# Fitting a nanobody to a NifU family protein

How does a binder cover greasy, aromatic side chains without stranding polar groups away from water? That was the problem posed by this NifU family protein from Chloroflexota, whose helices presented leucines, tyrosines, a tryptophan and a phenylalanine beside a more polar loop. Every structure and binding effect here was computed, so however plausible, none is a measurement.

The target, possibly one domain of the protein: MLMVTGNPIPKREMSKIPETATPPERMKALIETLNAYIAHYHGGSVEMVSFDGERLEVSLGGACEGCSLSEMTLQGWIKGTVQPFFPDLKEVVSAK

The starting nanobody: QVQLVESGGGLAQAGGSLRLSCAASGRTSEILVMAWFRQPPGKEREFVAAGLVPLAMSYYADSVKGRFTISRDNAKNTVYLQMNSLKPEDTAVYYCAARVPFGDHYGAPFDYWGQGTQVTVSS

The two are predicted to dock like this:
């Protein structure tokens, strides 16, 4: 099979997160990377509003028109994706 | 559709080193997180390390922090686990796992798993 896809998001590799980064700084970097994937593949957006160690509040923008995800499904996917990096995270909510 | 194949396991002496590889194939552009888990003999599978692809961020279990390093070769779609200062307690089957965006796995952290590679560390 011909490989038709490569790394679709070329830029985040250039920055490493400092060892001294605080939990909100680490979460923001992770959300920025997720946003790049979401924007590239689905045309939506996600931005971090706040993070206190247990509760992550995000702002969702644009529609993922091709994927038809509900807001709750997207919040669940975000939680599952970030959980390995933040084991104490309890919830992800959308700001309005 | 992502396939993960681990390699690089084997026998090591305490204090020694091994490097595990996880080669990903298929729709690899969708991979967002790559992780290593291990299952010691008679115990449940436990987390070892994870990295955000393209490895802008990583996280390690306390038991391996400072000894193990996760890294990636983007050209080969391969993630590595460099294991230094090995201890007999590191003996386990090591599994590679991957998370993709927008999967149906609402509470589950990983969507794809390899078949595992055995690491045995003798005293």
């Amino acid at each position: 099979m011909l490989m038709v896809t490569g790394n679709p998001i070329p830029k985040r590799e250039m920055s490493k997160i400092p060892e001294t980064a605080t939990p909100p700084e680490r979460m923001k970097a992770l959300i920025e990377t997720l946003n790049a994937y979401i924007a590239h593949y689905h045309g939506g957006s996600v931005e971090m509003v706040s993070f206190d160690g247990e509760r992550l509040e995000v702002s969702l923008g644009g529609a993922c028109e091709g994927c038809s995800l509900s807001e709750m499904t997207l919040q669940g996917w975000i939680k599952g994706t970030v959980q390995p990096f933040f084991p104490d995270l309890k919830e992800v909510v959308s700001a309005k | 559709q992502v396939q993960l194949v681990e390699s690089g396991g084997g026998l090591a002496q305490a204090g020694g080193s091994l490097r595990l590889s996880c080669a990903a194939s298929g729709r690899t552009s969708e991979i967002l997180v790559m992780a290593w888990f291990r299952q010691p003999p008679g115990k449940e599978r436990e987390f070892v390390a994870a990295g955000l692809v393209p490895l802008a961020m990583s996280y390690y279990a306390d038991s391996v922090k400072g000894r193990f390093t996760i890294s990636r070769d983007n050209a080969k779609n391969t993630v590595y686990l460099q294991m230094n200062s090995l201890k007999p307690e590191d003996t386990a089957v090591y599994y590679c796992a991957a998370r993709v965006p927008f999967g149906d796995h609402y509470g589950a952290p990983f969507d794809y798993w390899g078949q595992g590679t055995q690491v045995t560390v003798s005293s």

Numbering runs sequentially along each chain, not by an antibody scheme. Edited residues belong to the binder, and the partners they touch belong to the target. Each candidate was built on, and compared with, the best design so far, which we will call the baseline.

## Ser58Thr

We began in CDR2, where Ser58 only grazed the target's Arg26. Put simply, Ser58Thr was predicted to leave the binder sticking about as before. Threonine also just grazed Arg26, so its extra methyl apparently found little to do. The baseline stayed.

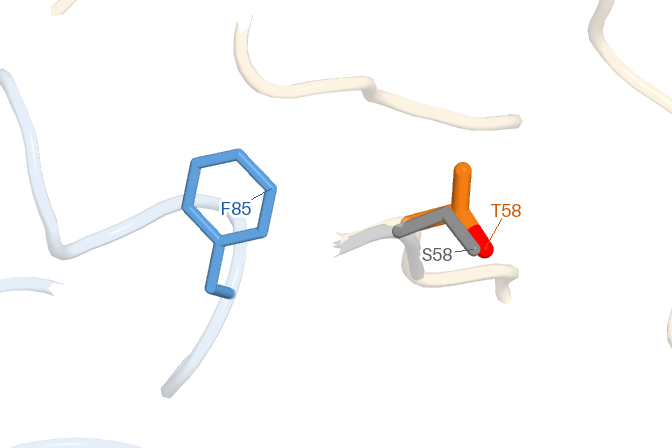
Ser58Thr near the target's Phe85, with the old side chain gray, the new one orange and target residues blue. Here and below, any dashes link polar atoms that lie close in one sampled model; the description keeps to bonds found in a majority of the models.

## Val53Tyr

Val53, also in CDR2, brushed the target's Tyr37. The predicted effect of Val53Tyr on engagement was negligible. The new ring found no steady partner, suggesting a position at the margin of the interface, and the edit was dropped.

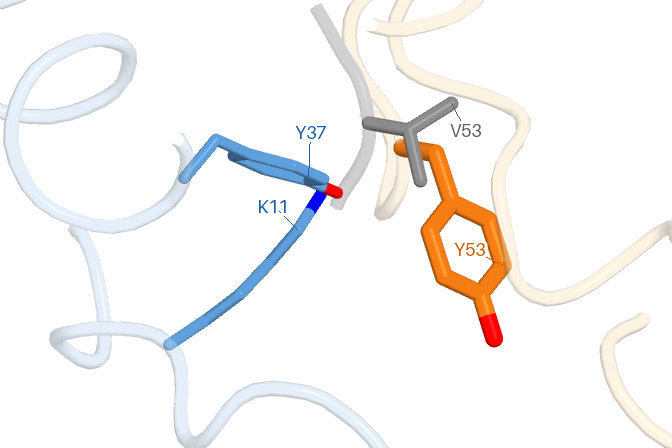
Val53Tyr with the target's Lys11 and Tyr37.

## Ser29Tyr and Pro101Phe

Ser29 in CDR1 made a backbone hydrogen bond to the target's Tyr41, while Pro101 in CDR3 rested on Tyr37 and Trp77. Binding-wise, this candidate was modelled as essentially unchanged.

Tyr29 traded the hydrogen bond for contact with the target's Pro8, and Phe101 added Ile38, Tyr41 and His42. But the binder's Val100 lost its backbone bond to Trp77, and its Phe102 lost some packing. Gains and losses may have cancelled, and neither edit was kept.

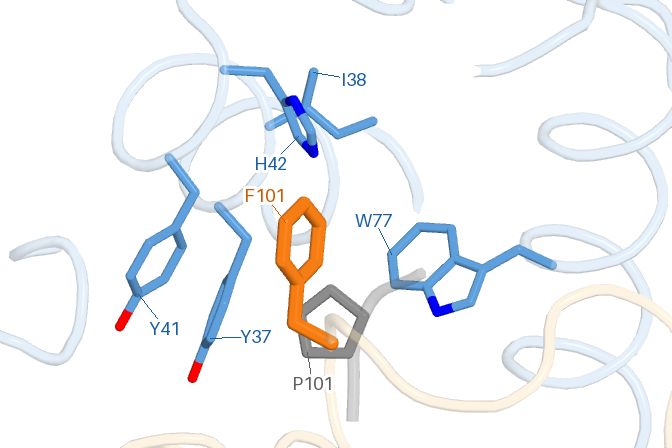
Pro101Phe among the target's Tyr37, Ile38, Tyr41, His42 and Trp77.

## Pro54Ala

Pro54 in CDR2 made only glancing contact with the target's Arg12. Under Pro54Ala, predicted affinity moved upward. Ala54 formed a backbone-to-backbone hydrogen bond with the target's Ser15, and the binder's Leu55 settled against Ser15 and Ala29. Proline lacks an amide hydrogen and restricts the backbone, so removing it probably let the two loops pair. This became the baseline.

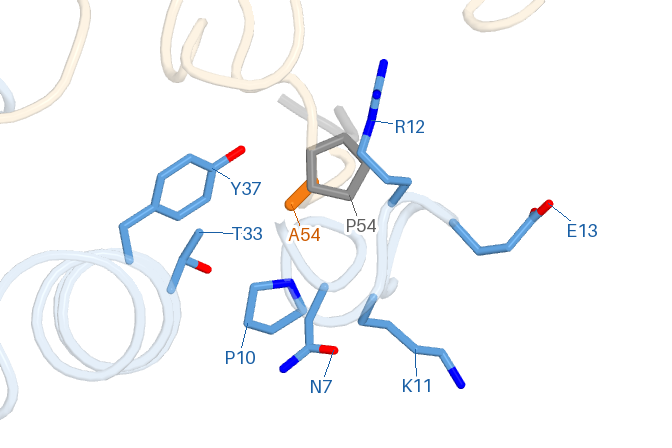
Pro54Ala with target residues including Pro10, Lys11, Arg12 and Glu13.

## Ala50Phe and Phe102Tyr

Ala50 in CDR2 sat against the target's Phe85, and Phe102 in CDR3 against Ile38, His42 and Leu74. Put simply, the pair was predicted to make the binder stick less tightly. No reliable pose emerged, so we could neither read contacts nor blame one edit. Crowding was plausible, since both side chains grew. Both edits were discarded.

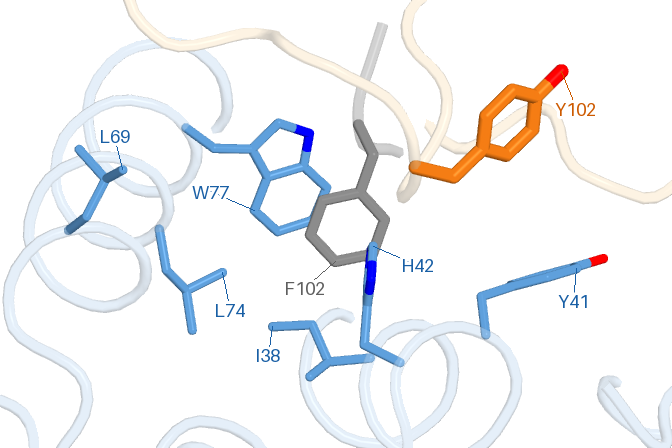
Phe102Tyr with the target's Ile38, Tyr41, His42, Leu69, Leu74 and Trp77.

## Tyr59His and Asp104Glu

Tyr59 in CDR2 lay across the target's Pro84, Phe85 and Pro87, while Asp104 in CDR3 had no steady partner. The predicted effect on engagement was a large improvement.

His59 kept the same three neighbors, Glu104 still had none, and the binder's Ser58 gained a backbone hydrogen bond to Arg26. These contacts hardly explained so large a gain, and neither edit could claim it alone. Both entered the baseline.

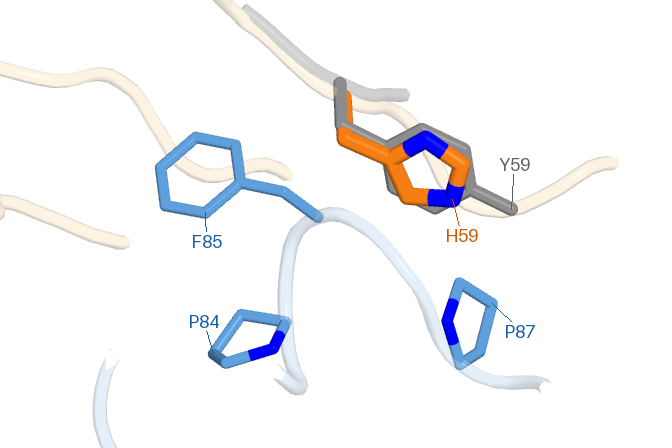
Tyr59His beside the target's Pro84, Phe85 and Pro87.

## Leu52Tyr

Leu52 in CDR2 bridged the target's Leu30 and Phe85. Binding-wise, the Leu52Tyr candidate was predicted to be severely impaired. Tyrosine touched the same pair, but the binder's Leu32 came away from Thr81. A bulky ring tipped with a hydroxyl probably fitted this greasy space poorly, so leucine stayed.

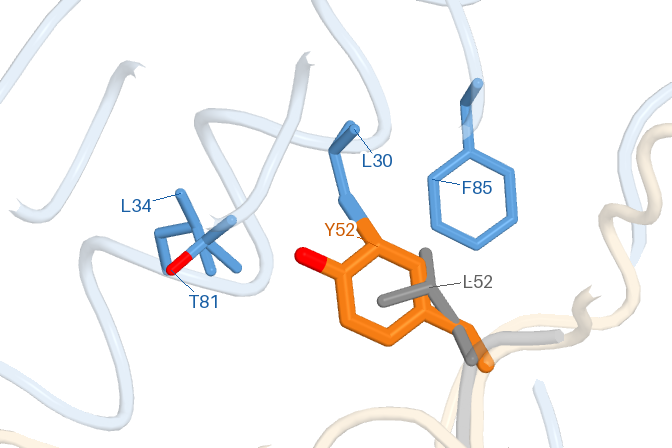
Leu52Tyr among the target's Leu30, Leu34, Thr81 and Phe85.

## Leu52Ile and Arg99Asn

Again Leu52 started against Leu30 and Phe85. Arg99 in CDR3 leaned on the target's Thr81 and hydrogen-bonded to both it and the Trp77 backbone. Under these edits, computed affinity moved downward.

Ile52 retained both partners, whereas Asn99 kept only the Thr81 hydrogen bond, and the binder's Tyr106 left Trp77. Thinner packing there may have mattered, though isoleucine's different shape could have too. The baseline held.

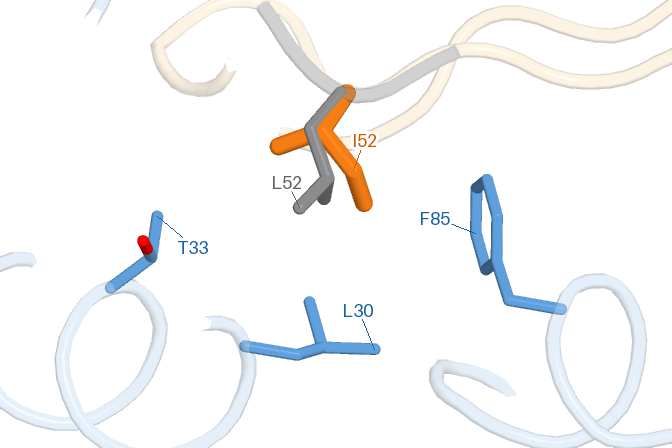
Leu52Ile with the target's Leu30, Thr33 and Phe85.

## Ser58Asp

Ser58 now had its backbone bond to the target's Arg26. Put simply, Ser58Asp was expected to leave the grip much the same. Aspartate merely skimmed Arg26 and Phe85, forming no salt bridge, while the binder's framework Asn74 gained hydrogen bonds to Arg12. As with threonine, the side chain seemed to matter little, and serine remained.

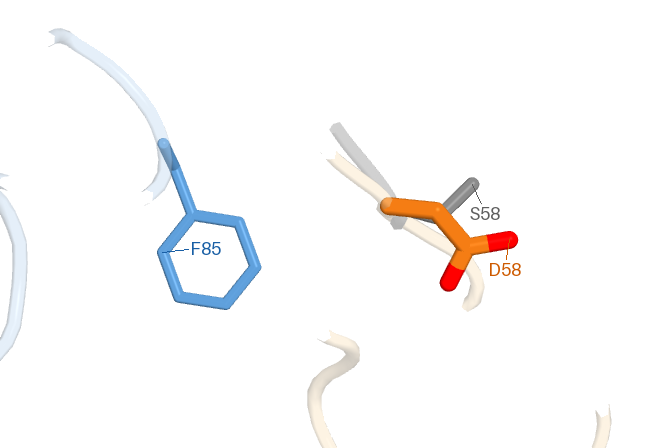
Ser58Asp near the target's Phe85.

## Phe102Pro

Phe102 nestled among the target's Ile38, His42, Leu69, Leu74 and Trp77. The predicted effect of Phe102Pro on engagement was an improvement. Proline kept all those partners except Leu74 and added a backbone hydrogen bond to His42. Its compact ring may have held CDR3 in a favorable shape, and the edit was carried forward.

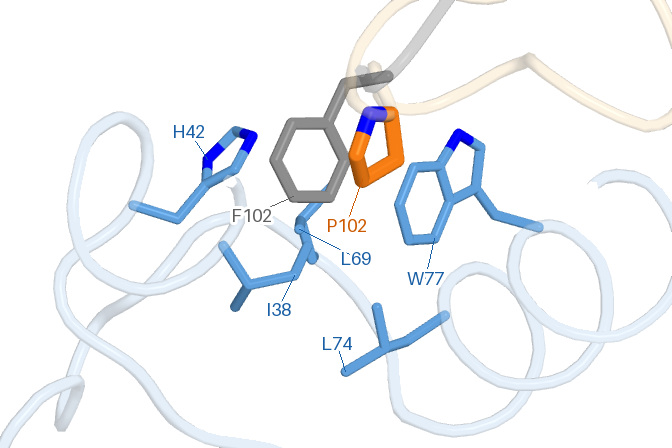
Phe102Pro among the target's Ile38, His42, Leu69, Leu74 and Trp77.

## Pro101Arg

Next door, Pro101 rested on the target's Tyr37 and Tyr41. Binding-wise, Pro101Arg was modelled as impaired. Arginine held only Tyr41, and in CDR1, Glu30 lost Tyr41 and Leu32 lost Thr81. Since phenylalanine had been tolerated here in a paired edit, this aromatic patch probably preferred a nonpolar ring to a flexible, charged chain. Proline stayed.

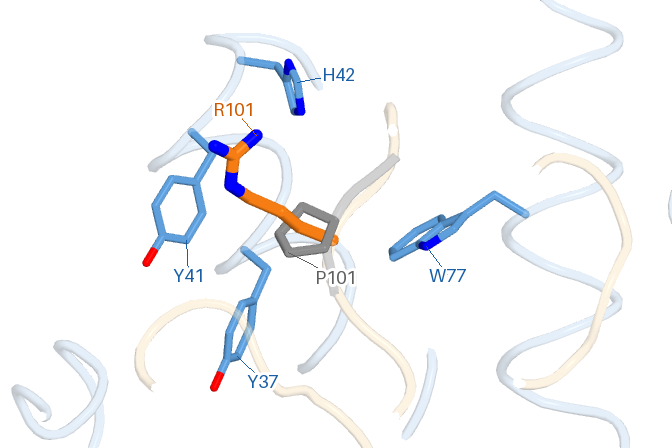
Pro101Arg with the target's Tyr37, Tyr41, His42 and Trp77.

## Met57Ile and Arg99Ser

Met57 in CDR2 spanned the target's Ile17, Arg26, Leu30 and Phe85, while Arg99 packed against and hydrogen-bonded to Trp77 and Thr81. Under this pair, predicted affinity fell sharply.

Ile57 reached only Ile17 and Phe85, and Ser99 scarcely met its former partners. Both shorter side chains probably left surface uncovered, though their shares could not be separated. Neither was kept.

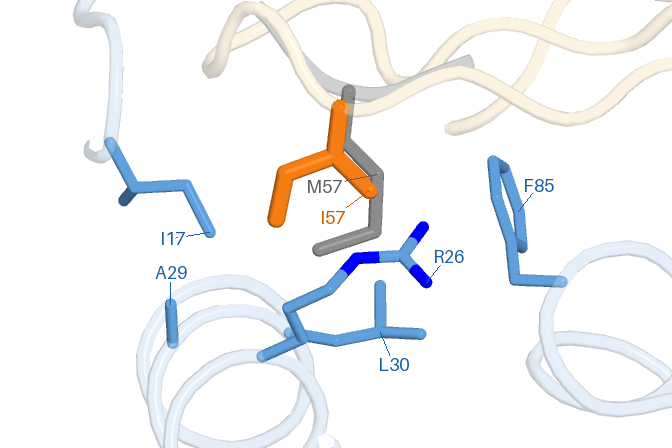
Met57Ile with the target's Ile17, Arg26, Ala29, Leu30 and Phe85.

## Leu32Val and Arg99Ile

Leu32 in CDR1 touched the target's Leu34, Tyr37, Trp77 and Thr81, the last two shared with Arg99. Put simply, these edits were predicted to make the binder stick more tightly.

Val32 kept only Tyr37, and Ile99 lay against Thr81 without hydrogen bonds. Elsewhere, the binder's Leu55 gained Leu30 and its Tyr106 regained Trp77. Shedding a partly buried charge while keeping nonpolar bulk may have helped, but neither edit was tested alone. Both joined the baseline.

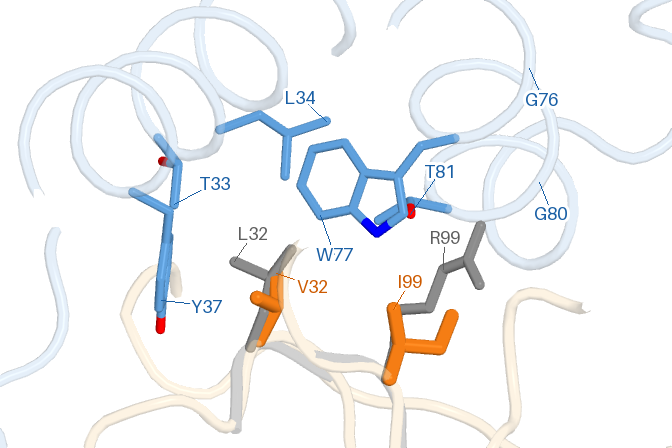
Leu32Val and Arg99Ile with target residues including Leu34, Tyr37, Trp77 and Thr81.

## Ala50Asp

Ala50 still faced the target's Phe85. The predicted effect of Ala50Asp on engagement was a steep reduction. No trustworthy pose was found, as in the earlier pair containing Ala50Phe. Pressing a carboxylate against an aromatic ring probably cost it water without supplying a partner. Alanine was retained.

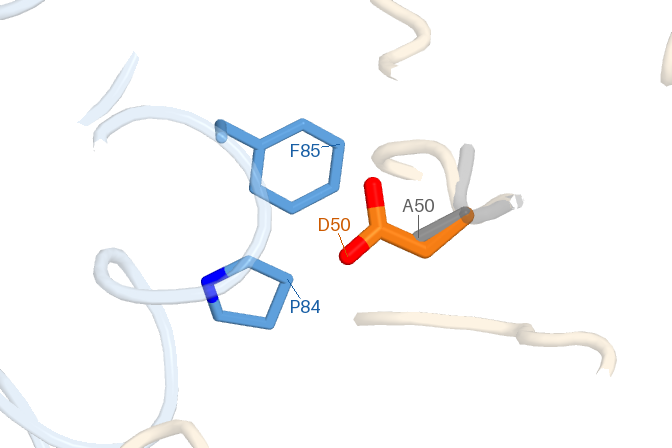
Ala50Asp laid onto the earlier design's pose, beside the target's Pro84 and Phe85.

## Ala56Leu

Ala56 in CDR2 touched the target's Met14 and Lys16 and paired backbones with Ser15. Binding-wise, Ala56Leu was computed to be about unchanged. Leucine preserved those contacts, although the binder's Ala54 lost its own Ser15 bond. Extra bulk apparently added little to this backbone pairing, and the baseline stood.

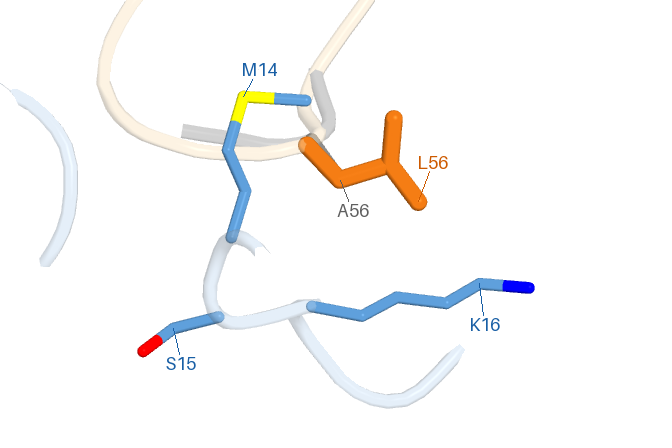
Ala56Leu along the target's Met14, Ser15 and Lys16.

## Leu52Thr and Ile99Val

Leu52 lay against the target's Leu30 and Phe85, and Ile99 against Thr81. Under these edits, predicted affinity hardly moved. Thr52 kept only Phe85, while Val99 touched both Trp77 and Thr81. Either both trims were tolerated or one offset the other, and neither was adopted.

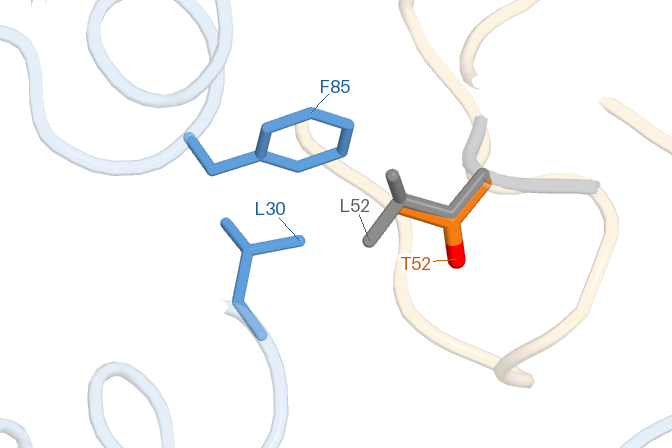
Leu52Thr with the target's Leu30 and Phe85.

## Tyr106Leu

Tyr106 in CDR3 covered the target's Thr73, Gly76 and Trp77. Put simply, Tyr106Leu was predicted to leave the binder holding about as well. Leucine only brushed Thr73, suggesting that the ring's contacts were worth less than they looked. The baseline kept tyrosine.

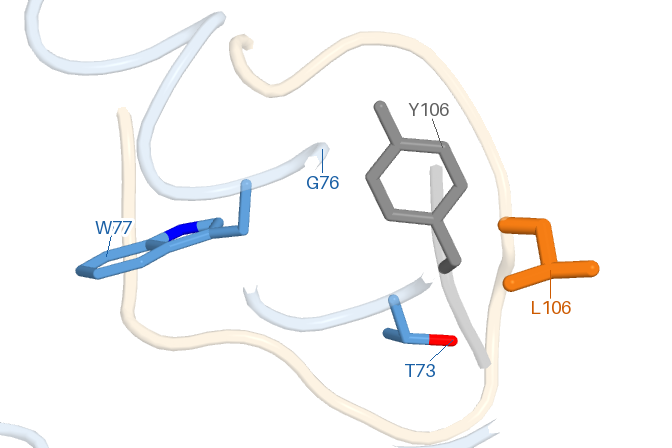
Tyr106Leu near the target's Thr73, Gly76 and Trp77.

## What this target asked of a binder

The best design carried Leu32Val, Pro54Ala, Tyr59His, Arg99Ile, Phe102Pro and Asp104Glu. It was predicted to bind far better than the start, with a confidently modelled interface.

Its sequence: QVQLVESGGGLAQAGGSLRLSCAASGRTSEIVVMAWFRQPPGKEREFVAAGLVALAMSHYADSVKGRFTISRDNAKNTVYLQMNSLKPEDTAVYYCAAIVPPGEHYGAPFDYWGQGTQVTVSS

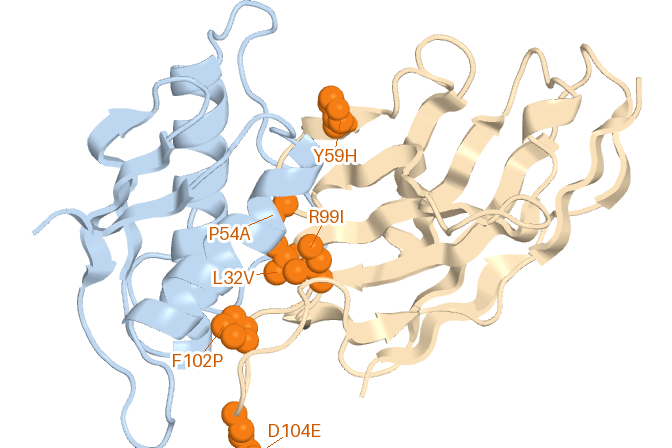
The final complex, with the target pale blue, the binder pale orange and side chains that differ from the start as orange spheres.

Around the target's Leu30 and Phe85, the predictions favored a close nonpolar fit from CDR2: small Ala50, medium-sized Leu52 and long Met57, with Leu55 alongside. They also favored a backbone able to pair with the target's Ser15 through Ala54 and Ala56. His59 covered the target's Pro84 to Pro87, though its benefit was seen only together with Glu104.

In CDR3, the predictions favored a branched nonpolar residue at 99 against the target's Thr81, accompanied by Val32 in CDR1. They favored a nonpolar ring at 101 against Tyr37 and Tyr41, and proline at 102 beside His42 and Trp77. Binder positions 53, 56, 58 and 106 tolerated the changes tried.

The predictions argued against charge at binder positions 50 and 101 and a bulky ring at 52. Less certainly, because the edits came in pairs, they disfavored bulk at 50, a shorter side chain at 57 and small polar residues at 99. Overall, they rewarded snug fit and backbone hydrogen bonds more than larger side chains.